Client: The target is a Mur ligase C-terminal domain-containing protein from Verrucomicrobiales, possibly just one domain of it: MRRFEWNGIIIFDDTYNANPESMAAALETLADIPVQNGARRIAVLGRMAEQGEHAPAAHRRTGELAASRGITVLAVGEGAEEIANGSESSQHFPDIESASEWLTSGCRAGDVVLFKGSRSAAIERVMNSAFPRN

The starting minibinder is: GDEEKAERKARRRAFAQEAYQKLDEIRERLEEREERLGGRHAEEQERLQARAERLQDKVDNVFGEAIMGEATDEEMDAVLRELDALIEEAEQ

Backbone model:
């Protein structure tokens, strides 16, 4: 997990891979980061690979964990839909562009943003589009 | 065509800019109100803070829906009216 800042937004890059245990650990870490009044903890989550028939339940449980910790979830891309199911604080964005637009216009200084998903989910593309480092 | 898509994008960007500015104003006014009242109206202050949090969630969701083409101008305008009402209430 790599950390950087972009215009007062704190970003955790955990986009190499994801499974149920690493998702839970990353979300618990995010939940423990202090935020100032009015700032949000945001998780931008792609699908987990290699879950077989357990994929729907694993993705739903991930979203439920985030919601229970007050984390705003952007579930991104094919296979991530169940992360958004059952939580009013979560939304599913079908592509990188829509998620990046939300982040570009909706994030504010003081927000903390975690990016995580399987390697095939390519969540780093959302991160790089919304928060270009150079 | 392309003009219609650009108009919708400009509209949702204007909504987000205005809505998040109003949320920032609400938080500033509630902080000033709490300082001015010295904690004398803690129950009402807590109620106003909770409403501000719910409105932030609503803004976040409506903006996401607007990006996906699922929110109407009426829905965005309704959220802005709720924000204005809370700004006015927080001033008192």

Consultant: All structures and effects on binding here are computed, not measured.

Client: The first candidate changes the binder's Gln56 to His and Asp60 to Val. What happens?

Consultant: The pair is predicted to impair binding severely, leaving no reliable pose. In the starting design, our template, both sit on helix 2. Gln56 hydrogen-bonds to the target's Arg108, while Asp60 forms a salt bridge with its Arg40 and rests against its Trp102. Valine cannot supply that charge, though either edit could be responsible.

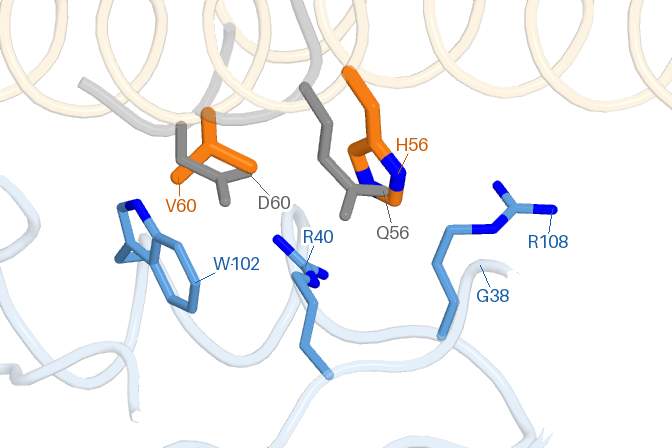
Asp60 to Val and Gln56 to His near Arg40, Trp102 and Arg108, with old side chains gray, new ones orange and target residues blue. In every panel, a dashed line is a polar contact in that particular model; the discussion ignores those that don't recur across predictions.

Client: What about Tyr20 to Gln, Glu31 to Ala, Phe63 to Leu and Met68 to Ala?

Consultant: The modelled interaction gets weaker. On helix 1, Gln20 gains a hydrogen bond to the target's Arg108 but gives up tyrosine's contact with Gly106. Leu63 still meets the target's Trp102 and Ser105, and Glu31 had little contact to lose. Ala68 no longer reaches the target's Phe93 and Pro94, a plausible cost of shortening the side chain.

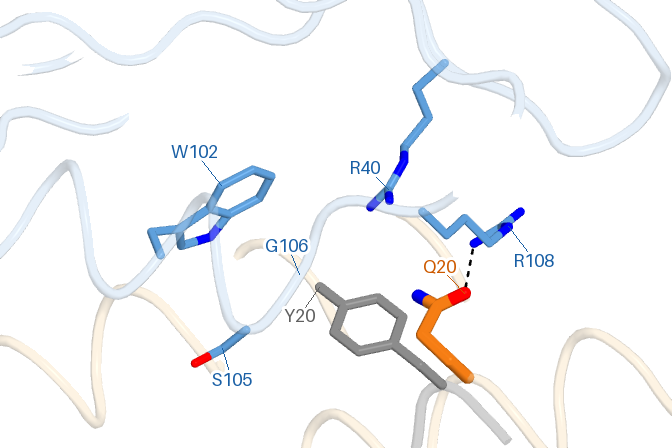
Tyr20 to Gln beside the target's Ser105, Gly106 and Arg108.

Client: And Lys9 to Tyr, Gln56 to Asp, Asn61 to Thr and Ile67 to Tyr?

Consultant: The calculation strongly disfavors them and finds no dependable pose. The template's Ile67 nestles against Ser98, Glu101 and Trp102 on a target helix, where tyrosine may be too bulky. Gln56's hydrogen bond to the target's Arg108 is also at stake, so the cause is uncertain.

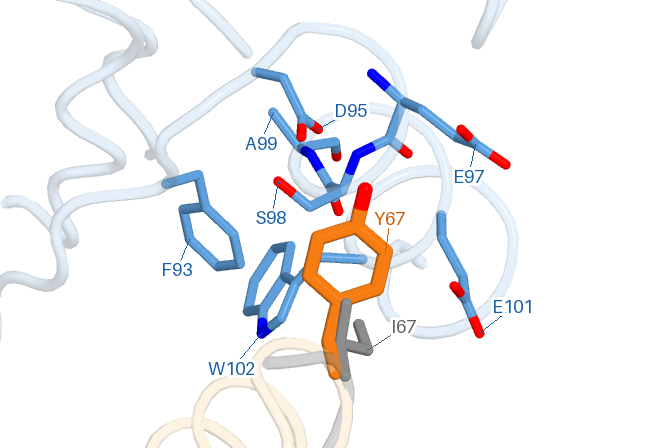
Ile67 to Tyr, laid onto the template's pose, near the target's Ser98, Glu101 and Trp102.

Client: How do Glu31 to Asp and Asp60 to Glu fare?

Consultant: They underperform in silico. Asp31 makes no lasting contact, and Glu60 keeps both the salt bridge to the target's Arg40 and the contacts with Trp102. The extra carbon may fit less comfortably, but the contacts themselves don't explain the drop.

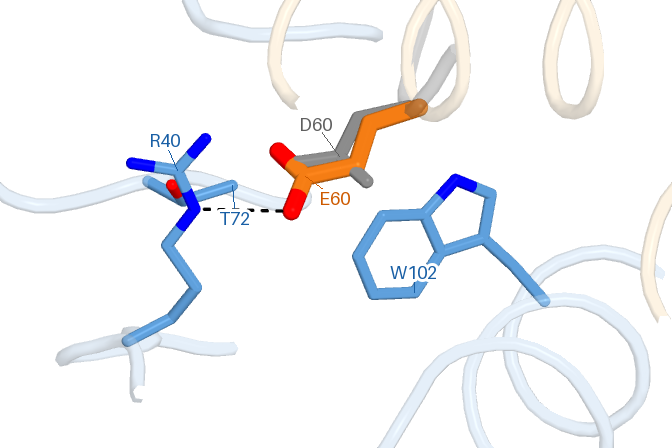
Asp60 to Glu among the target's Arg40, Thr72 and Trp102.

Client: Suppose we change Tyr20 to Met and Met68 to His.

Consultant: That is predicted to be very harmful, with no trustworthy pose. The edits disturb two separate patches: Tyr20 lies against the target's Gly106 and Arg108, and Met68 against its Phe93 and Pro94. Histidine may match methionine's flexible reach poorly, but the effects cannot be separated.

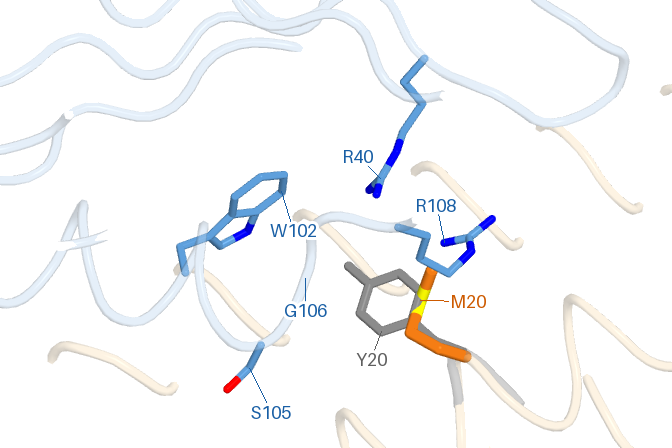
Tyr20 to Met, laid onto the template's pose, near the target's Gly106 and Arg108.

Client: What comes of Tyr20 to Asn with Asn61 to Lys?

Consultant: This is predicted to improve binding, and it becomes the template. Asn20 stays against the target's Arg108 and hydrogen-bonds to the backbone of Ser105. Lys61 keeps a backbone hydrogen bond with the target's Gln91 and adds a bond to the backbone of Glu88. Both seem suited to exposed backbone groups, though neither earns the credit alone. The binder's Ala16 also settles against the target's Ser105.

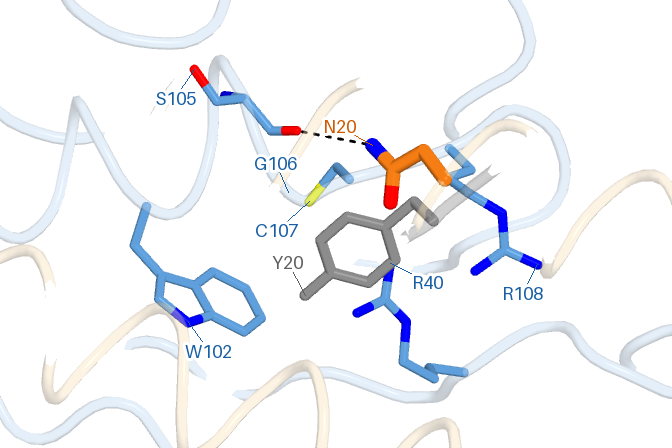
Tyr20 to Asn beside the target's Ser105, Gly106 and Arg108.

Client: From there, how about Arg12 to Met and Asp60 to Tyr?

Consultant: The modelled interaction gets much weaker. Two salt bridges disappear: Arg12's with the target's Glu101, and Asp60's with its Arg40. Tyr60 lies against the target's Arg40, Thr72 and Trp102, but that packing apparently cannot replace charge pairing. The binder's Gln56 also loses its hydrogen bond to Arg108.

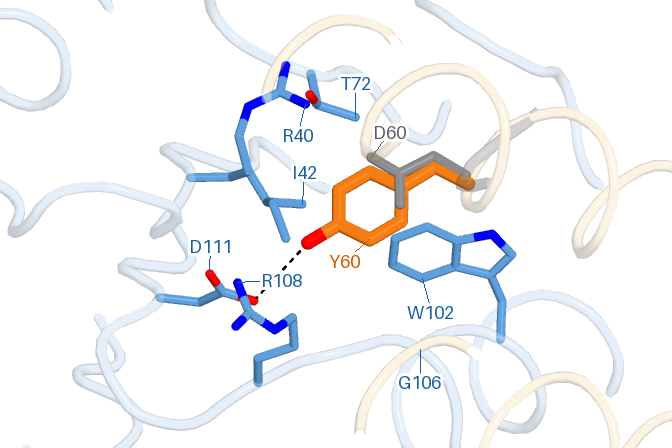
Asp60 to Tyr near the target's Arg40, Thr72 and Trp102.

Client: What do Leu23 to Gln and Ile67 to Leu do?

Consultant: They underperform badly in silico. Gln23 gains a hydrogen bond to the target's Arg108, which leucine only grazed. Leu67 keeps the target's Glu101 and Trp102 but loses Ser98. Leucine and isoleucine are the same size, so branching may matter here, although Gln23 could share the blame.

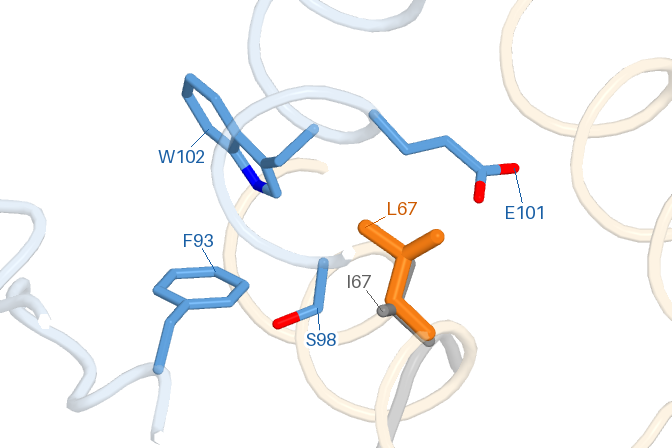
Ile67 to Leu against the target's Ser98, Glu101 and Trp102.

Client: And Asp24 to Gln with Met68 to Phe?

Consultant: Predicted binding suffers greatly, and no convincing pose emerges. Neutral glutamine cannot maintain Asp24's salt bridge with the target's Arg108. Phenylalanine also puts a rigid ring where methionine rested on the target's Phe93 and Pro94. Either could be costly.

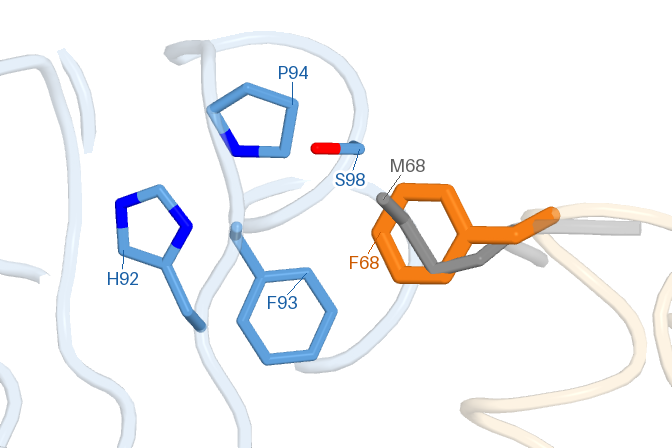
Met68 to Phe near the target's Phe93 and Pro94.

Client: How does the calculation treat Arg27 to Trp and Phe63 to Asn?

Consultant: They are predicted to be harmless but no real help, so the template stays. Trp27 lies on the target's Asn37 and Gly38 and removes a positive charge near its Arg108. Asn63 loses the target's Gly106, keeps Trp102 and hydrogen-bonds to Ser105. Position 63 thus seems to accept a polar residue, though a gain and a loss might be cancelling.

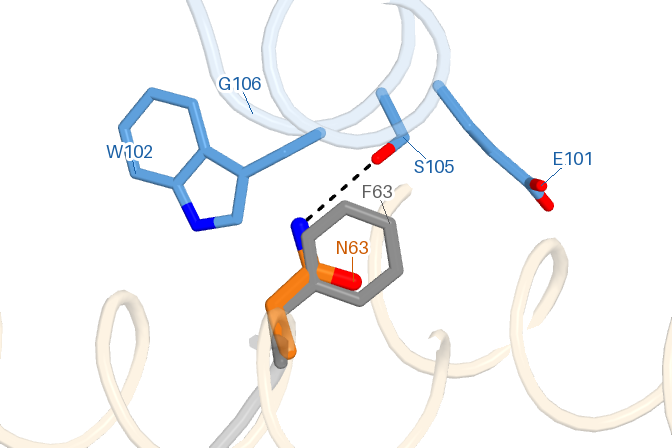
Phe63 to Asn beside the target's Trp102, Ser105 and Gly106.

Client: What about Leu23 to Glu and Asp60 to Glu?

Consultant: These are heavily disfavored by the calculation, and the binder adopts a different pose. Glu60 abandons the target's Arg40 and Trp102, and both new glutamates pair with its Arg3. Fresh salt bridges elsewhere apparently don't make up for the original site.

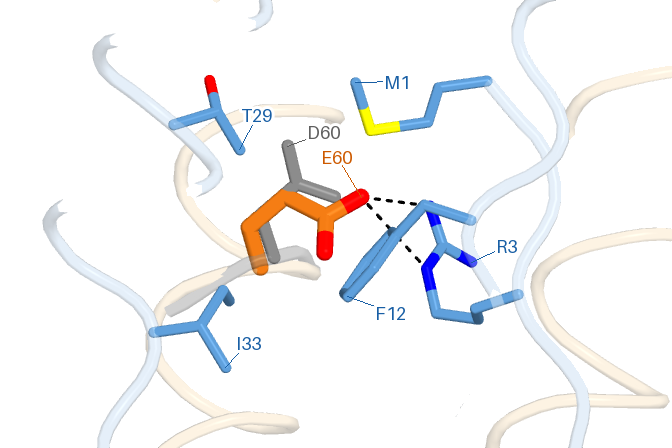
Asp60 to Glu, with the old binder laid onto the new pose, near the target's Arg3 and Thr29.

Client: Suppose Ala16 goes to Gly and Ile67 to Phe.

Consultant: The expected harm to binding is large, with no credible pose. Glycine removes the methyl group touching the target's Ser105 and may loosen helix 1. Phenylalanine, like tyrosine earlier, may crowd the spot beside the target's Ser98, Glu101 and Trp102.

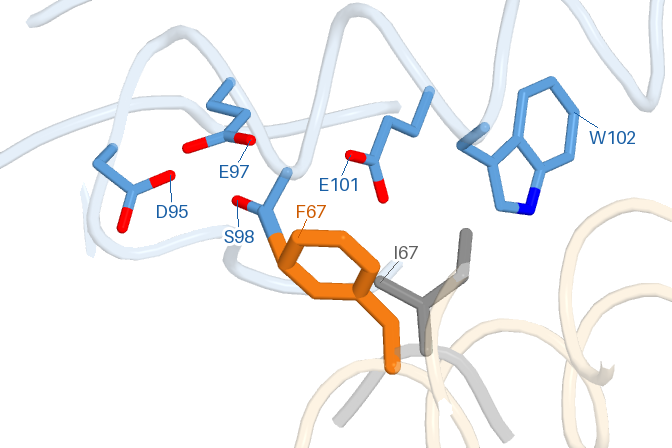
Ile67 to Phe near the target's Ser98, Glu101 and Trp102.

Client: How about Asn20 to Gln, Arg27 to Thr, Glu31 to Trp and Gln56 to Arg?

Consultant: In silico, this candidate falls far short of the template. Gln20 loses asparagine's hydrogen bond to the backbone of the target's Ser105, and neither Thr27 nor Trp31 makes steady contact. Arg56 bonds to the backbone of the target's Gly38, but replaces a hydrogen bond to Arg108 with a nearby positive charge, which probably repels it.

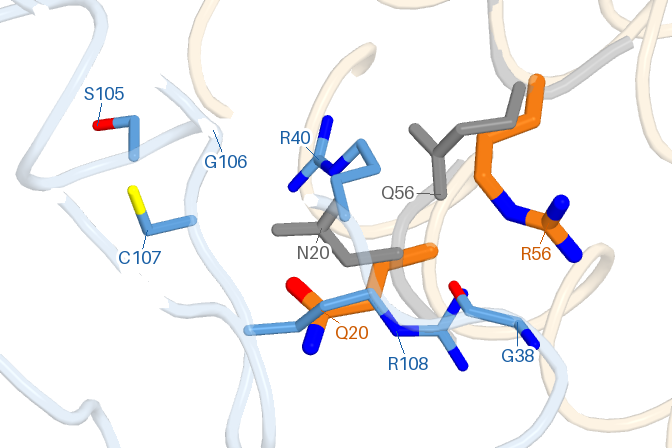
Gln56 to Arg and Asn20 to Gln around the target's Gly38, Arg40, Ser105 and Arg108.

Client: And Arg12 to Glu, Ala16 to Gly, Phe63 to Met and Glu65 to Asp?

Consultant: Together they are predicted to impair binding. Glu12 turns the salt bridge with the target's Glu101 into a meeting of negative charges, and Gly16 hardly reaches its Ser105. Those losses plausibly outweigh Asp65's new hydrogen bond to the target's Gln91. Met63 preserves phenylalanine's contacts.

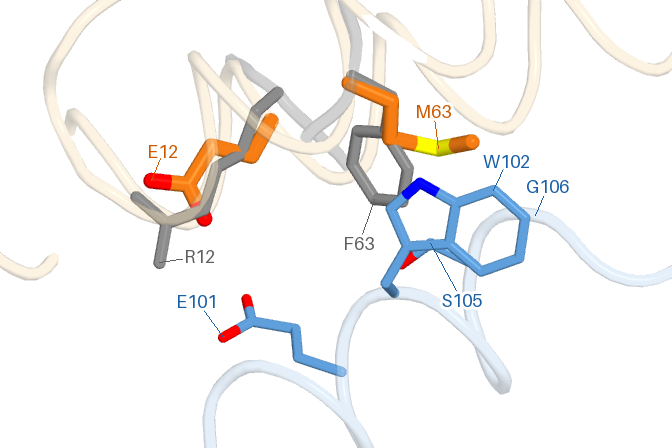
Phe63 to Met and Arg12 to Glu near the target's Glu101, Trp102 and Ser105.

Client: What happens with Asn20 to Tyr and Lys61 to Asp?

Consultant: The modelled interaction weakens sharply. Tyr20 returns to the target's Gly106 and Arg108, and the hydrogen bonds to the backbones of its Ser105 and Glu88 are gone. This candidate differs from the starting design only at position 61, where an acid may be unwelcome near Glu88. Against the template, though, both edits could contribute.

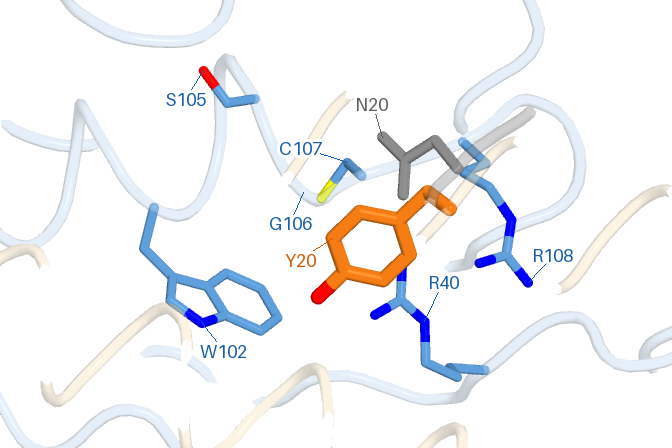
Asn20 to Tyr beside the target's Ser105, Gly106 and Arg108.

Client: What about Arg27 to Leu and Gln49 to Ser?

Consultant: Predicted binding is essentially unchanged, and the template stands. Leu27 touches the target's Gly38 and removes the like charge near its Arg108, while position 49 has no steady contact before or after. As with tryptophan, relieving that apparent repulsion brings no evident benefit.

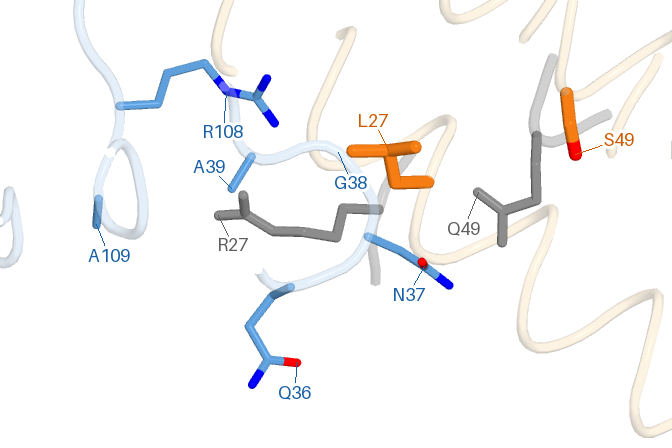
Arg27 to Leu and Gln49 to Ser, with the target's Asn37, Gly38 and Arg108.

Client: How do Gln45 to Asn, Asp57 to Ile, Phe63 to His and Met68 to Lys fare?

Consultant: This candidate outperforms the template in silico and replaces it. Ile57 packs against the target's Glu88 and Ser89, which aspartate did not engage. Lys68 retains the target's Phe93 and Pro94 and adds a hydrogen bond to the backbone of His92, suggesting that its long chain stands in for methionine while its tip bonds. His63 keeps the target's Trp102 and Ser105, and Asn45 has no steady contact. The hydrogen bonds from Asn20 and Lys61 shift to the backbones of the target's Gly106 and Ser90, respectively. No single edit can be credited.

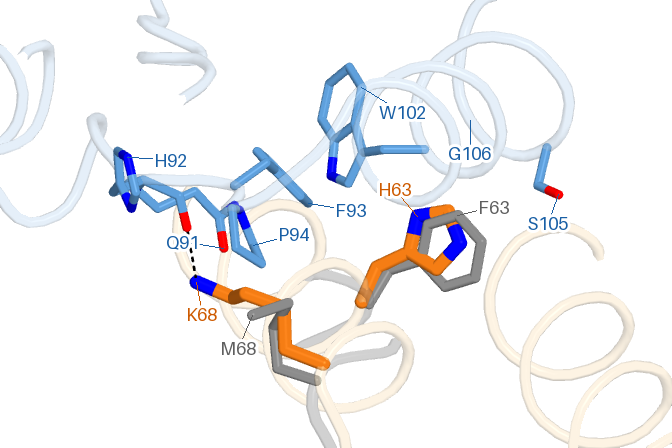
Phe63 to His and Met68 to Lys along the target's His92, Phe93, Pro94, Trp102 and Ser105.

Client: And Arg27 to Asn, Asp60 to Gln, Lys61 to His and Ile67 to His?

Consultant: They are predicted to be highly harmful, and no reliable pose remains. Gln60 lacks the charge to pair with the target's Arg40, His61 has less reach than the lysine bonding to its Ser90, and His67 puts a polar ring beside its Trp102. Any of these might contribute.

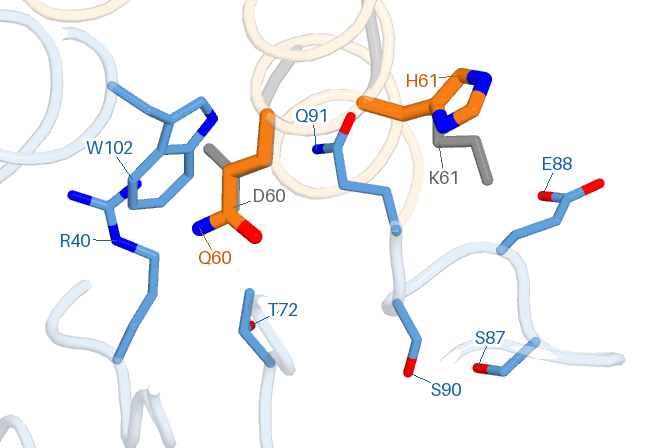
Asp60 to Gln and Lys61 to His, laid onto the template's pose, near the target's Arg40, Ser90, Gln91 and Trp102.

Client: Which design is best overall?

Consultant: The current template, carrying Tyr20 to Asn, Gln45 to Asn, Asp57 to Ile, Asn61 to Lys, Phe63 to His and Met68 to Lys. It is predicted to bind far better than the start, with a confidently modelled interface: GDEEKAERKARRRAFAQEANQKLDEIRERLEEREERLGGRHAEENERLQARAERLQIKVDKVHGEAIKGEATDEEMDAVLRELDALIEEAEQ

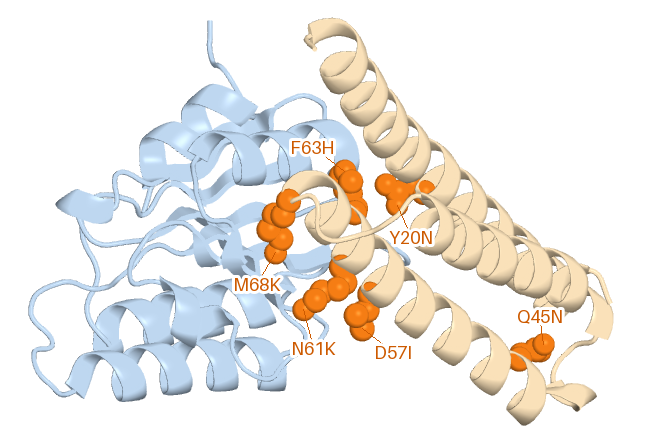
The final complex, with the target pale blue, the binder pale orange and side chains that differ from the start as orange spheres.

Client: So what does this target want from a binder?

Consultant: The predictions favor Asp60 and Ile67 beside the target's Trp102, with the aspartate paired to Arg40. Every candidate replacing either does worse, even with a close relative, though always alongside other edits. They also favor keeping Arg12 opposite the target's Glu101, Ala16 against its Ser105, and Asp24 and Gln56 at its Arg108.

Around that core, they favor side chains that bond to the target's backbone, namely short, polar Asn20 and long, flexible Lys61 and Lys68, together with nonpolar Ile57 against the loop at Glu88 and Ser89. Position 63 appears to accept histidine or asparagine as well as phenylalanine, and position 27 seems tolerant.

The calculations argue against rings at 67 or 68, glycine at 16, an acid at 12 or 61, arginine at 56, and giving up the existing salt bridges.